# Antibody Fv variants against a DUF6894 domain-containing protein

Target, a DUF6894 domain-containing protein from Hyphomicrobiales (possibly a single domain; residues unprefixed): MPRYYFNIDDGRRLLRDEDGTEFATEEAMRADASRLLPEIARDEIRGEGTRELSLAVRDEAGRDVFAARLAFTAEGPAPSDPSG

Starting Fv (heavy chain H: and light chain L:, each numbered sequentially): VH: EVQLQESGPSLVKPSQTLSLTCSVTGDSVSDNGWSWIRKFPGNKLEYMGYILVPGLKKYHPSLKSRISITRDTSKNQYYLQLNSVTTEDTATYYCASFSGVVWGAGTTVTVSS VL: DIVLTQSPATLSVTPGDSVSLSCRASQSVDDYLHWYQQKSHESPRLLIKYADELMSGIPSRFSGSGSGTDFTLSINSVETEDFGMYFCQQYDFPSFTFGGGTKLEIK

The predicted pose of the binder on its target:
């Protein structure tokens, strides 16, 4: 089965996937890949400012086969209650 | 409800490999991220590493040369392998969800001659 | 790597006292800091996530504050079930670390 490598960059640190994971199809890989950034980010995105996570997926030949970016920007005063 | 249970030896000799299993119920092991954490005598915790949904792994830098975290979807389990143990690896080992919300009960491993 | 320093190492109090436990990070972790309680012979229990978000089922006498490098866990009117170890954990991906812990014990 094809093996893919998931590399994540949060702008400060790089997490390099040295082992990789086998998937039966590219569709199965993309399904798991699409859940990776939200899995990490649901606990990462807080407060004001900008936070960005980048995913680059490579195959065994080192070719980029999928990429994703999750960006969050919040501005203005910290809310005390919902303001409309 | 997700439940986690550690299993493995309680005594390991120095220089051997420590192998632990975490059995997962109430979720598929491939549908979440999972961690290994240990508590040393003296109440110090160490986050050993994790495995995420696509199989992406991260290990504590001091353990990187001798740790492996893997999973087996057919058994719904994930594993810790720690090579070349010393007495300093004596600890209670916990499996936990990546979020830290669900923890196993822990298993105490003593490394001694 | 990010180092978390908890102080004091041990805090001896009488039930009914109010206390504050400190956690200091070697570099900013924004608000990506969690607090755990661990009682004797139990697994760690997540009390507070993201510095100040109290987990469901945790008594309101627990609260958290801080951001960046300086964080505080406060317990208003300590109860006998509160004694045990308290750990902070930085949750700033991709590396997670624990503080050295504070032991809360009966005076």
């Amino acid at each position: 089965m094809p093996r893919y490598y998931f590399n994540i960059d949060d702008g400060r640190r790089l997490l390099r996937d040295e082992d990789g994971t086998e998937f039966a199809t590219e569709e199965a890989m993309r399904a798991d890949a699409s859940r990776l950034l939200p899995e990490i980010a649901r606990d990462e995105i807080r407060g004001e400012g900008t936070r960005e996570l980048s995913l680059a997926v490579r195959d065994e030949a080192g070719r980029d086969v999928f990429a994703a970016r999750l960006a969050f920007t919040a501005e203005g005063p910290a809310p005390s209650d919902p303001s409309g | 409800e997700v439940q986690l249970q550690e299993s493995g030896p309680s005594l390991v000799k120095p220089s051997q490999t420590l192998s632990l299993t975490c059995s997962v119920t109430g979720d598929s092991v491939s549908d979440n991220g999972w961690s290994w954490i240990r508590k040393f005598p003296g109440n110090k915790l160490e986050y050993m590493g994790y495995i995420l949904v696509p199989g992406l792994k991260k290990y504590h830098p001091s353990l990187k040369s001798r740790i492996s975290i893997t999973r087996d979807t057919s058994k719904n389990q994930y594993y810790l392998q720690l090579n070349s143990v010393t007495t300093e690896d004596t600890a209670t080992y916990y499996c936990a969800s990546f979020s830290g919300v669900v923890w196993g009960a822990g298993t105490t491993v003593t490394v001694s001659s | 790597d990010i180092v978390l320093t908890q102080s004091p190492a041990t805090l001896s109090v009488t039930p009914g006292d109010s206390v504050s436990l400190s956690c200091r990070a070697s570099q900013s972790v924004d608000d990506y800091l969690h607090w755990y309680q661990q009682k004797s012979h139990e697994s760690p229990r997540l009390l507070i996530k993201y510095a100040d978000e109290l987990m469901s089922g945790i008594p309101s006498r627990f609260s958290g504050s801080g951001s960046g490098t300086d964080f505080t866990l406060s317990i208003n009117s300590v109860e006998t079930e509160d004694f045990g170890m308290y750990f902070c954990q930085q949750y700033d991906f991709p590396s997670f670390t624990f503080g050295g812990g504070t032991k809360l014990e009966i005076k």

All structures and binding outcomes were computational predictions, and none was measured experimentally.

## Trial 1: H:p.Pro54Ala, L:p.Tyr91Arg and L:p.Phe93Ile

Together, these changes were predicted to weaken binding severely relative to the starting design, which remained the baseline. H:Pro54 in CDR-H2 had rested against target Phe6, Asp32 and Leu36. In CDR-L3, L:Tyr91 had hydrogen-bonded to Asp43, and L:Phe93 had covered Ile8, Leu15 and Ile40. The variant could not be placed reliably, and no single change could be blamed.

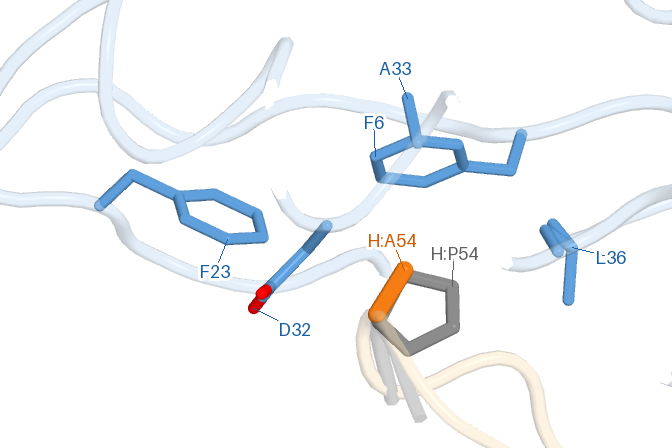
H:p.Pro54Ala near target Phe6, Asp32 and Leu36, with the old side chain gray, the new one orange and target residues blue. Here and below, any dashes link polar atoms that lie close in one sampled model; only those that persist from model to model count as bonds in the text.

## Trial 2: L:p.Tyr32Arg, L:p.Tyr91Met and L:p.Phe93Val

Replacing these aromatic residues made the Fv far less likely to bind, by the model. L:Tyr32 in CDR-L1 had lain against target Asp43, Glu44, Arg46 and Arg51. No dependable binding mode emerged. Arginine might have been repelled by the target arginines, while methionine could not reproduce the hydroxyl bond of L:Tyr91, but neither effect was isolated.

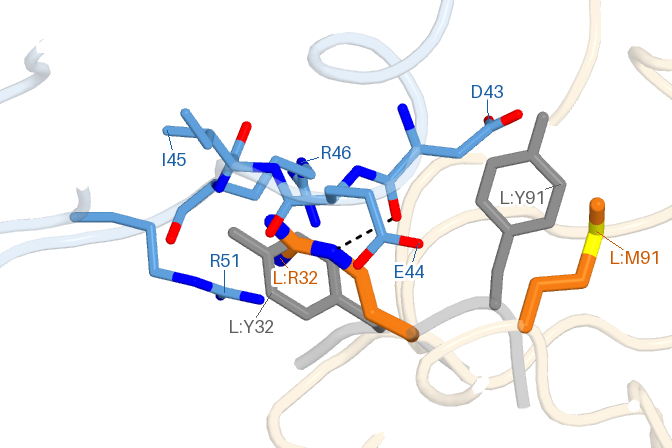
L:p.Tyr32Arg and L:p.Tyr91Met near target Asp43, Glu44, Arg46 and Arg51.

## Trial 3: L:p.Ser28Ala

This CDR-L1 change left predicted affinity essentially unaltered and was not kept. The serine had only grazed target Arg12, and alanine made no persistent contact. Elsewhere, the hydrogen bond from L:Tyr91 to Asp43 disappeared, as did an unfavorable approach of L:Asp92 to Glu44.

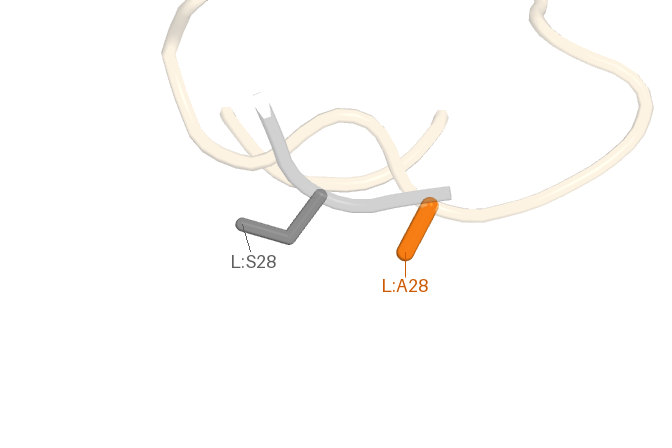
L:p.Ser28Ala, with no target residue close enough to be drawn.

## Trial 4: H:p.Pro54Tyr, H:p.Leu56Val and L:p.Pro94Leu

A large predicted loss followed this combination. H:Leu56 in CDR-H2 had contacted target Ile8, Leu15, Asp17 and Leu36, and L:Pro94 in CDR-L3 had met Arg13 and Leu15. The variant's position on the target was uncertain. Tyrosine may have crowded the space beside Phe6, and valine may have fallen short of the hydrophobic surface.

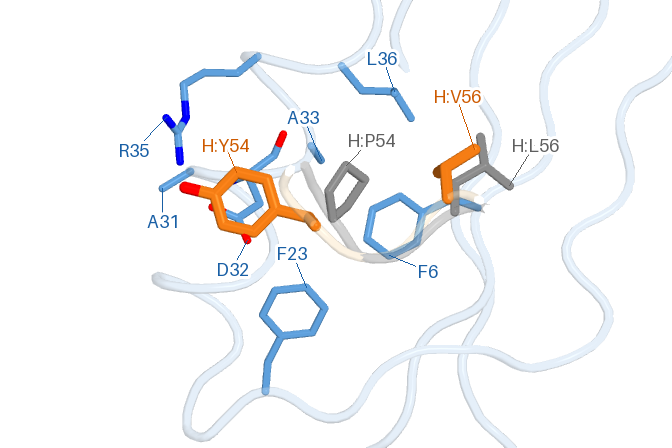
H:p.Pro54Tyr and H:p.Leu56Val, overlaid on the baseline pose, near target Phe6, Asp32 and Leu36.

## Trial 5: L:p.Phe93Ile

On its own, this change was expected to reduce affinity sharply. The phenylalanine had bridged target strand residues Ile8 and Leu15 and helix residue Ile40, with a backbone hydrogen bond to Glu44. Isoleucine yielded no trustworthy complex, suggesting that the site needed the reach of the ring as well as hydrophobicity. This change alone could have accounted for trial 1.

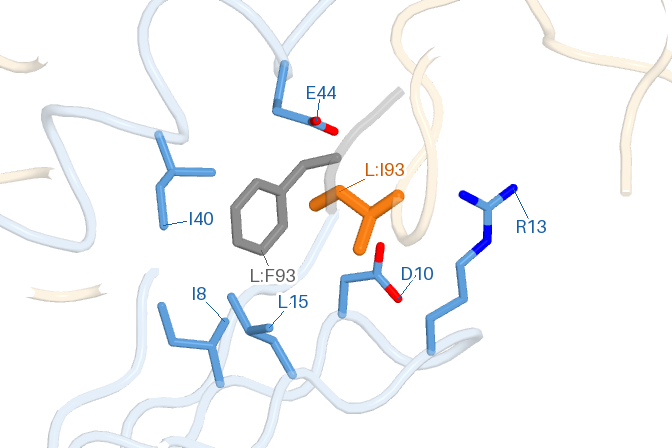
L:p.Phe93Ile, overlaid on the baseline pose, near target Ile8, Leu15, Ile40 and Glu44.

## Trial 6: H:p.Leu56Ile

Exchanging leucine for its isomer was predicted to diminish binding. Isoleucine still met target Ile8, Leu15 and Leu36, but contacted Phe6 instead of Asp17, and L:Tyr91 lost its hydrogen bond to Asp43. Branching nearer the backbone may have fitted less well, although the contacts offered no clear explanation.

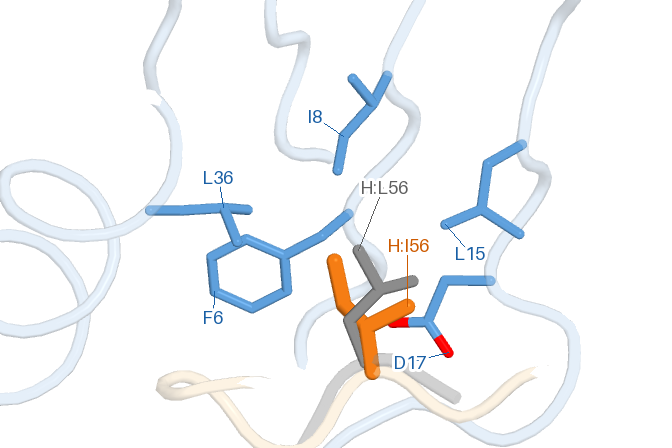
H:p.Leu56Ile among target Phe6, Ile8, Leu15, Asp17 and Leu36.

## Trial 7: H:p.Ser99His

This CDR-H3 change was predicted to strengthen binding, and the variant became the baseline. Serine had made no lasting contact, whereas the longer histidine hydrogen-bonded to the backbone of target Glu39 and leaned against Arg42. Framework residue L:Lys49 also gained a salt bridge to Asp43. These additions apparently outweighed the separation of L:Tyr91 from Asp43 and of H:Leu56 from Ile8.

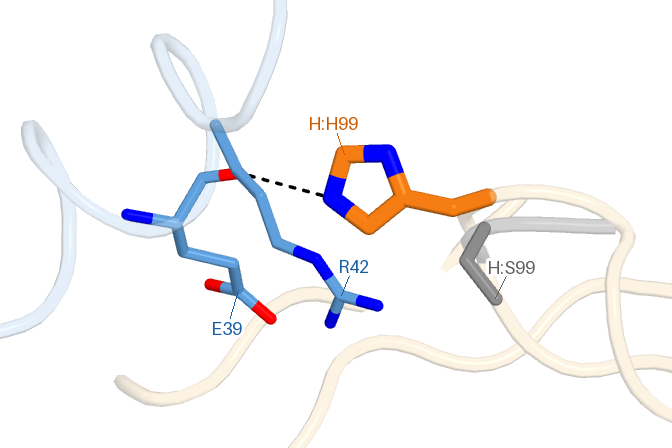
H:p.Ser99His beside target Glu39 and Arg42.

## Trial 8: H:p.Pro54Leu, H:p.Leu56Phe and L:p.Phe93Asn

By the model, this variant was much less likely to bind than the new baseline. No credible placement was found. Both CDR-H2 side chains grew beside target Leu36, while a small polar amide replaced the ring covering Ile8, Leu15 and Ile40. Crowding, lost hydrophobic contact or both could have been responsible.

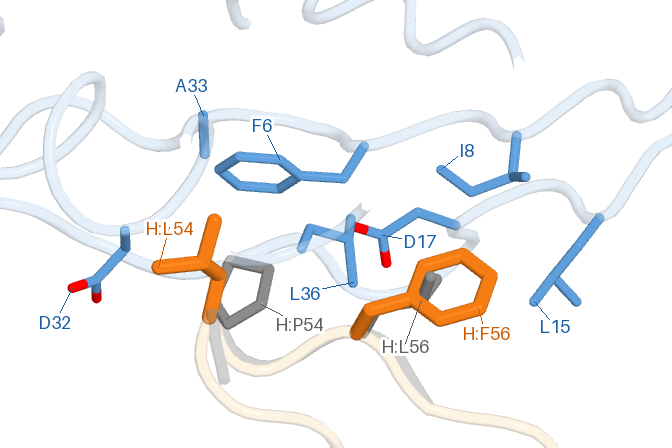
H:p.Pro54Leu and H:p.Leu56Phe, overlaid on the baseline pose, near target Phe6, Leu15 and Leu36.

## Trial 9: L:p.Pro94Arg

Arginine at this position was expected to reduce affinity. It preserved the proline's contacts with target Arg13 and Leu15 and added Leu14, but brought positive charge close to Arg13. L:Asp92 also lost its salt bridge to Arg12. These electrostatic costs probably exceeded the value of new hydrogen bonds from H:Gly55 to Thr21 and H:His99 to Asp43.

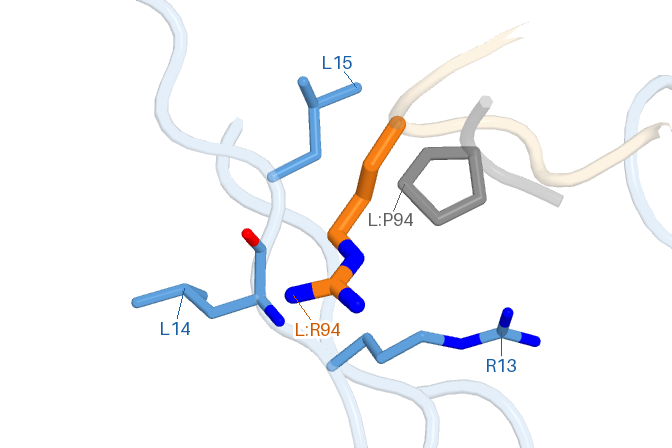
L:p.Pro94Arg beside target Arg13, Leu14 and Leu15.

## Trial 10: H:p.Asn32Ser

Predicted binding was about the same after this CDR-H1 change, and the baseline stood. Asparagine and serine each only brushed target Glu39, consistent with a peripheral role. H:Leu56 regained contact with Ile8 without evident benefit.

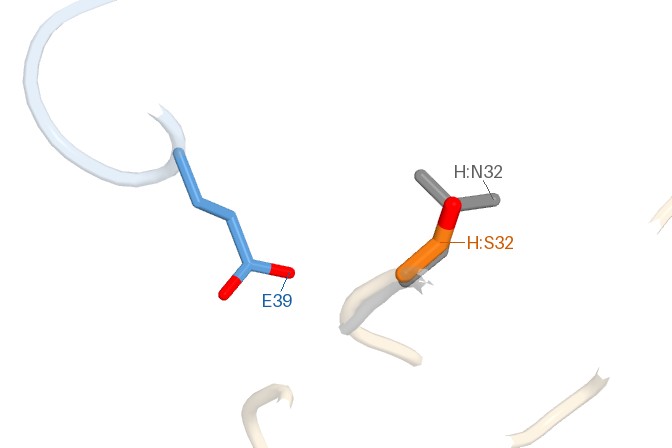
H:p.Asn32Ser near target Glu39.

## Trial 11: H:p.Leu52Phe, H:p.Phe98Trp and L:p.Pro94Leu

These enlargements were predicted to weaken binding greatly. H:Phe52 in CDR-H2 kept the leucine's contacts with target Leu36, Glu39 and Ile40, L:Leu94 kept those of the proline, and H:Trp98 in CDR-H3 remained marginal. However, the backbones of H:Gly33 and H:Val53 lost their hydrogen bonds to Glu39. The combined bulk may have shifted the heavy chain against the helix.

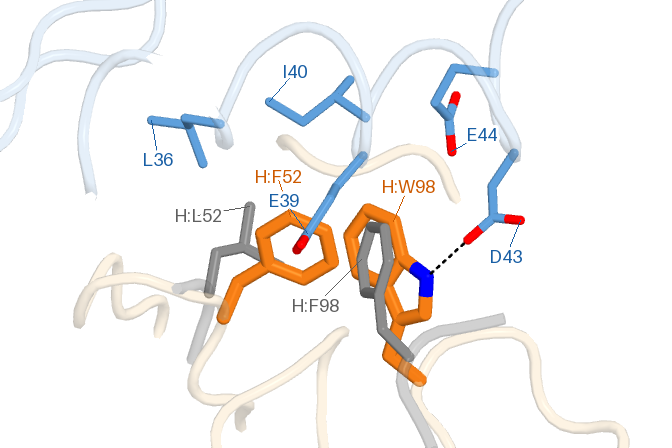
H:p.Leu52Phe and H:p.Phe98Trp near target Leu36, Glu39, Ile40, Asp43 and Glu44.

## Trial 12: H:p.Asp31Gly, H:p.Val53His and H:p.His99Ser

The result of these changes was a large predicted loss. Glycine removed the CDR-H1 salt bridge to target Arg35, and serine gave up the histidine's hold on Glu39 and Arg42. H:His53 hydrogen-bonded to Asp32 but lacked the valine's backbone bond to Glu39. Each change thus removed a polar link to the helix, and their shares could not be separated.

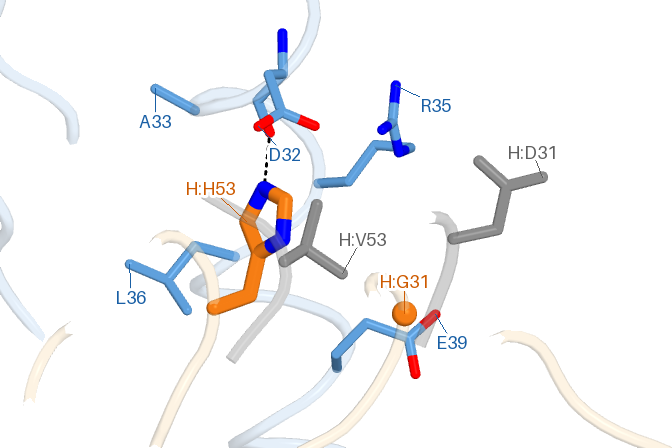
H:p.Val53His and H:p.Asp31Gly near target Asp32, Arg35, Leu36 and Glu39.

## Trial 13: H:p.Leu56Ala, L:p.Phe93Ile and L:p.Ser95Leu

This set was predicted to diminish binding drastically. No well-defined complex was obtained. L:Ser95 in CDR-L3 had not engaged the target, but the other changes shortened side chains that shared target Leu15. L:p.Phe93Ile had already been disruptive alone in trial 5, so little could be learned about its companions.

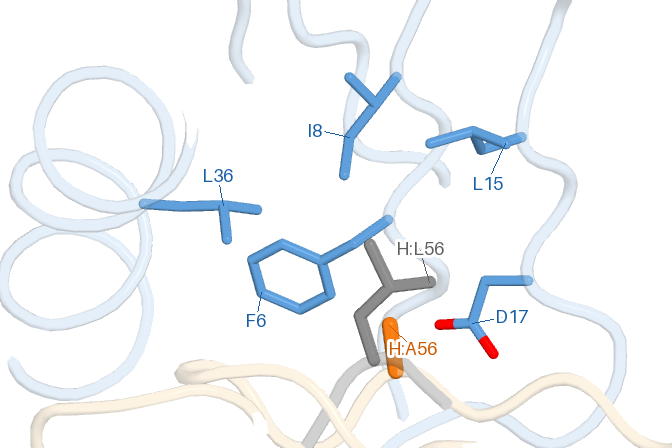
H:p.Leu56Ala near target Ile8, Leu15, Asp17 and Leu36.

## Trial 14: H:p.Pro54Ala, H:p.Val101Asp and L:p.Ser95Glu

Together, these changes were expected to enhance affinity greatly, and all were carried into the baseline. H:Asp101 in CDR-H3 formed a salt bridge with target Arg42, where valine had made no stable contact. L:Glu95 only skimmed Arg13. H:Ala54 left Leu36 but kept Phe6, Asp32 and the backbone bond to Thr21. Elsewhere, H:Leu56 recovered Ile8 and L:Tyr32 gained a hydrogen bond to Glu44. Better charge complementarity was a plausible cause, although no change was tested alone.

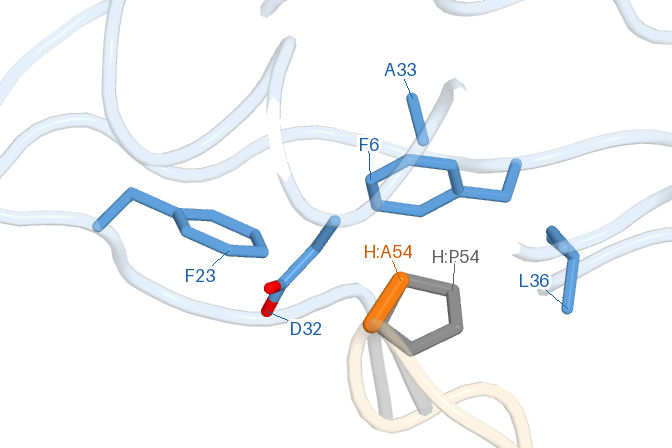
H:p.Pro54Ala near target Phe6, Asp32 and Leu36.

## Trial 15: L:p.Phe93Val

With valine here, the Fv was less likely to bind, by the model, and the baseline was retained. The short side chain met only target Arg13, abandoning Ile8, Leu15 and Ile40, while H:Leu56 lost Ile8 and Leu36. The ring therefore seemed to support hydrophobic packing by both chains.

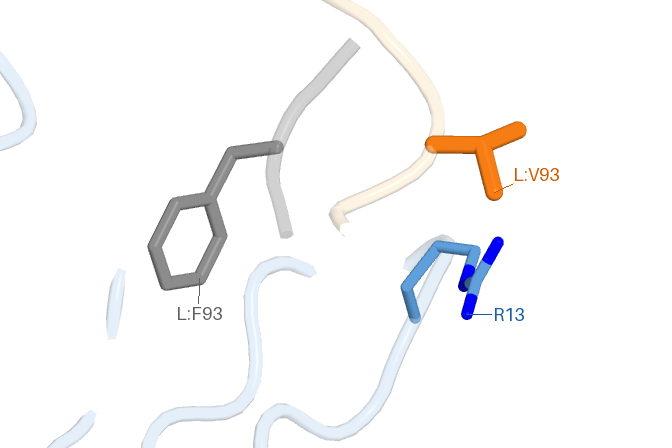
L:p.Phe93Val beside target Arg13, with the baseline binder overlaid on the new pose.

## Trial 16: H:p.Gly55Pro

This CDR-H2 change gave a predicted loss. Glycine had scarcely reached target Thr21, whereas proline lay against Thr21 and Phe23, and H:Ala54 gained Leu36. However, the backbone hydrogen bond from H:Ala54 to Thr21 was lost. Proline's restricted geometry may have reshaped the turn at a cost that extra packing did not repay.

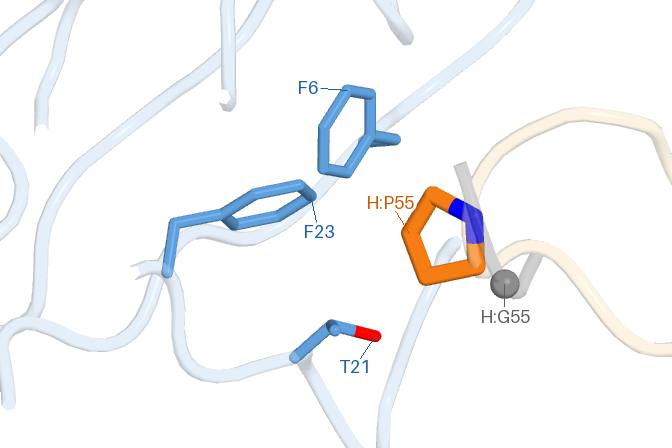
H:p.Gly55Pro near target Phe6, Thr21 and Phe23.

## Trial 17: H:p.Phe98Trp, L:p.Phe93Val and L:p.Pro94Arg

In combination, these changes were predicted to weaken binding. H:Trp98 made fuller contact with target Ile40 than phenylalanine had, but L:Val93 missed Ile8, and H:Leu56 lost Ile8 and Leu15. L:Arg94 sat near the like charges of Arg12 and Arg13. Both light-chain changes had been unfavorable alone, and tryptophan did not rescue them.

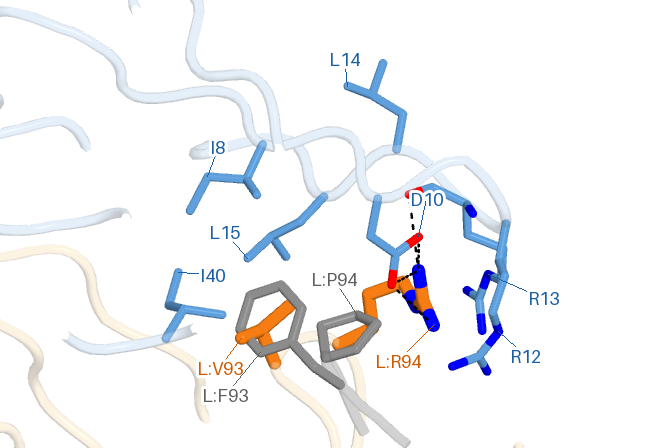
L:p.Phe93Val and L:p.Pro94Arg near target Ile8, Arg12, Arg13, Leu15 and Ile40.

## Trial 18: L:p.Gln27Arg

This CDR-L1 change was predicted to be roughly neutral and was not adopted. Glutamine had made only glancing contact with target Arg13. Arginine placed a like charge nearby without an evident penalty, perhaps because it could turn toward solvent at the interface edge.

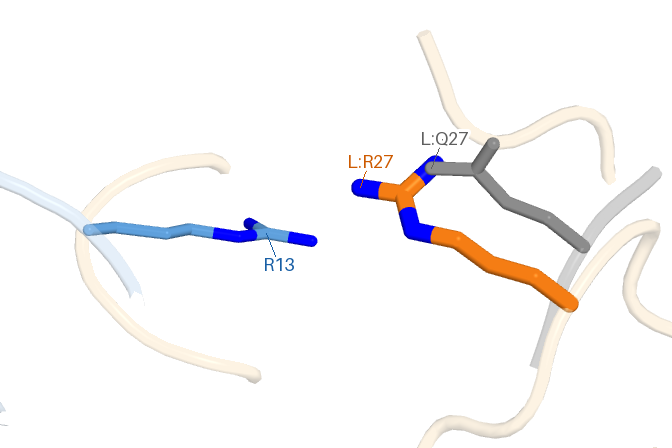
L:p.Gln27Arg near target Arg13.

## The final design

The best design was that of trial 14, carrying H:p.Pro54Ala, H:p.Ser99His, H:p.Val101Asp and L:p.Ser95Glu. It was expected to bind far more strongly than the starting Fv, and its interface was modelled with confidence.

Final sequence: VH: EVQLQESGPSLVKPSQTLSLTCSVTGDSVSDNGWSWIRKFPGNKLEYMGYILVAGLKKYHPSLKSRISITRDTSKNQYYLQLNSVTTEDTATYYCASFHGDVWGAGTTVTVSS VL: DIVLTQSPATLSVTPGDSVSLSCRASQSVDDYLHWYQQKSHESPRLLIKYADELMSGIPSRFSGSGSGTDFTLSINSVETEDFGMYFCQQYDFPEFTFGGGTKLEIK

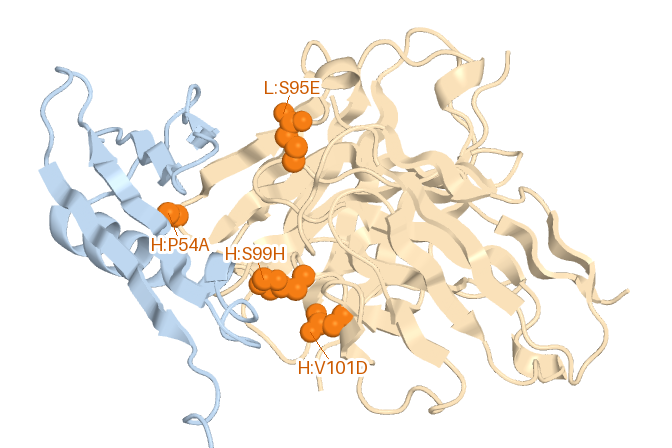
The final complex, with the target pale blue, the binder pale orange and side chains that differ from the start shown as orange spheres.

## What the predictions favored

The predictions favored a closely fitted hydrophobic center over target Phe6, Ile8, Leu15, Leu36 and Ile40. Single changes supported the aromatic ring of L:Phe93 and the leucine shape of H:Leu56. H:Leu52, H:Val53 and a compact alanine or proline at H:54 completed this surface. The preferred designs also kept backbone hydrogen bonds from H:Gly33 and H:Val53 to Glu39, and from H:54 to Thr21 with glycine at H:55.

Around this center, the predictions favored H:His99 reaching Glu39 and Arg42, and acidic side chains facing the target's arginines: H:Asp31 at Arg35, H:Asp101 at Arg42, L:Asp30 and L:Asp92 at Arg12, and L:Asp31 at Arg46. L:Lys49 and H:Lys64 paired with Asp43 and Glu18, while L:Tyr32 and L:Tyr50 lined the loop from Asp43 to Arg46. Most of these pairings were not tested individually.

The predictions disfavored smaller side chains at L:93, positive charge at L:94, proline at H:55 and, in combinations, added bulk in CDR-H2. The changes tried at L:27, L:28 and H:32 made little difference.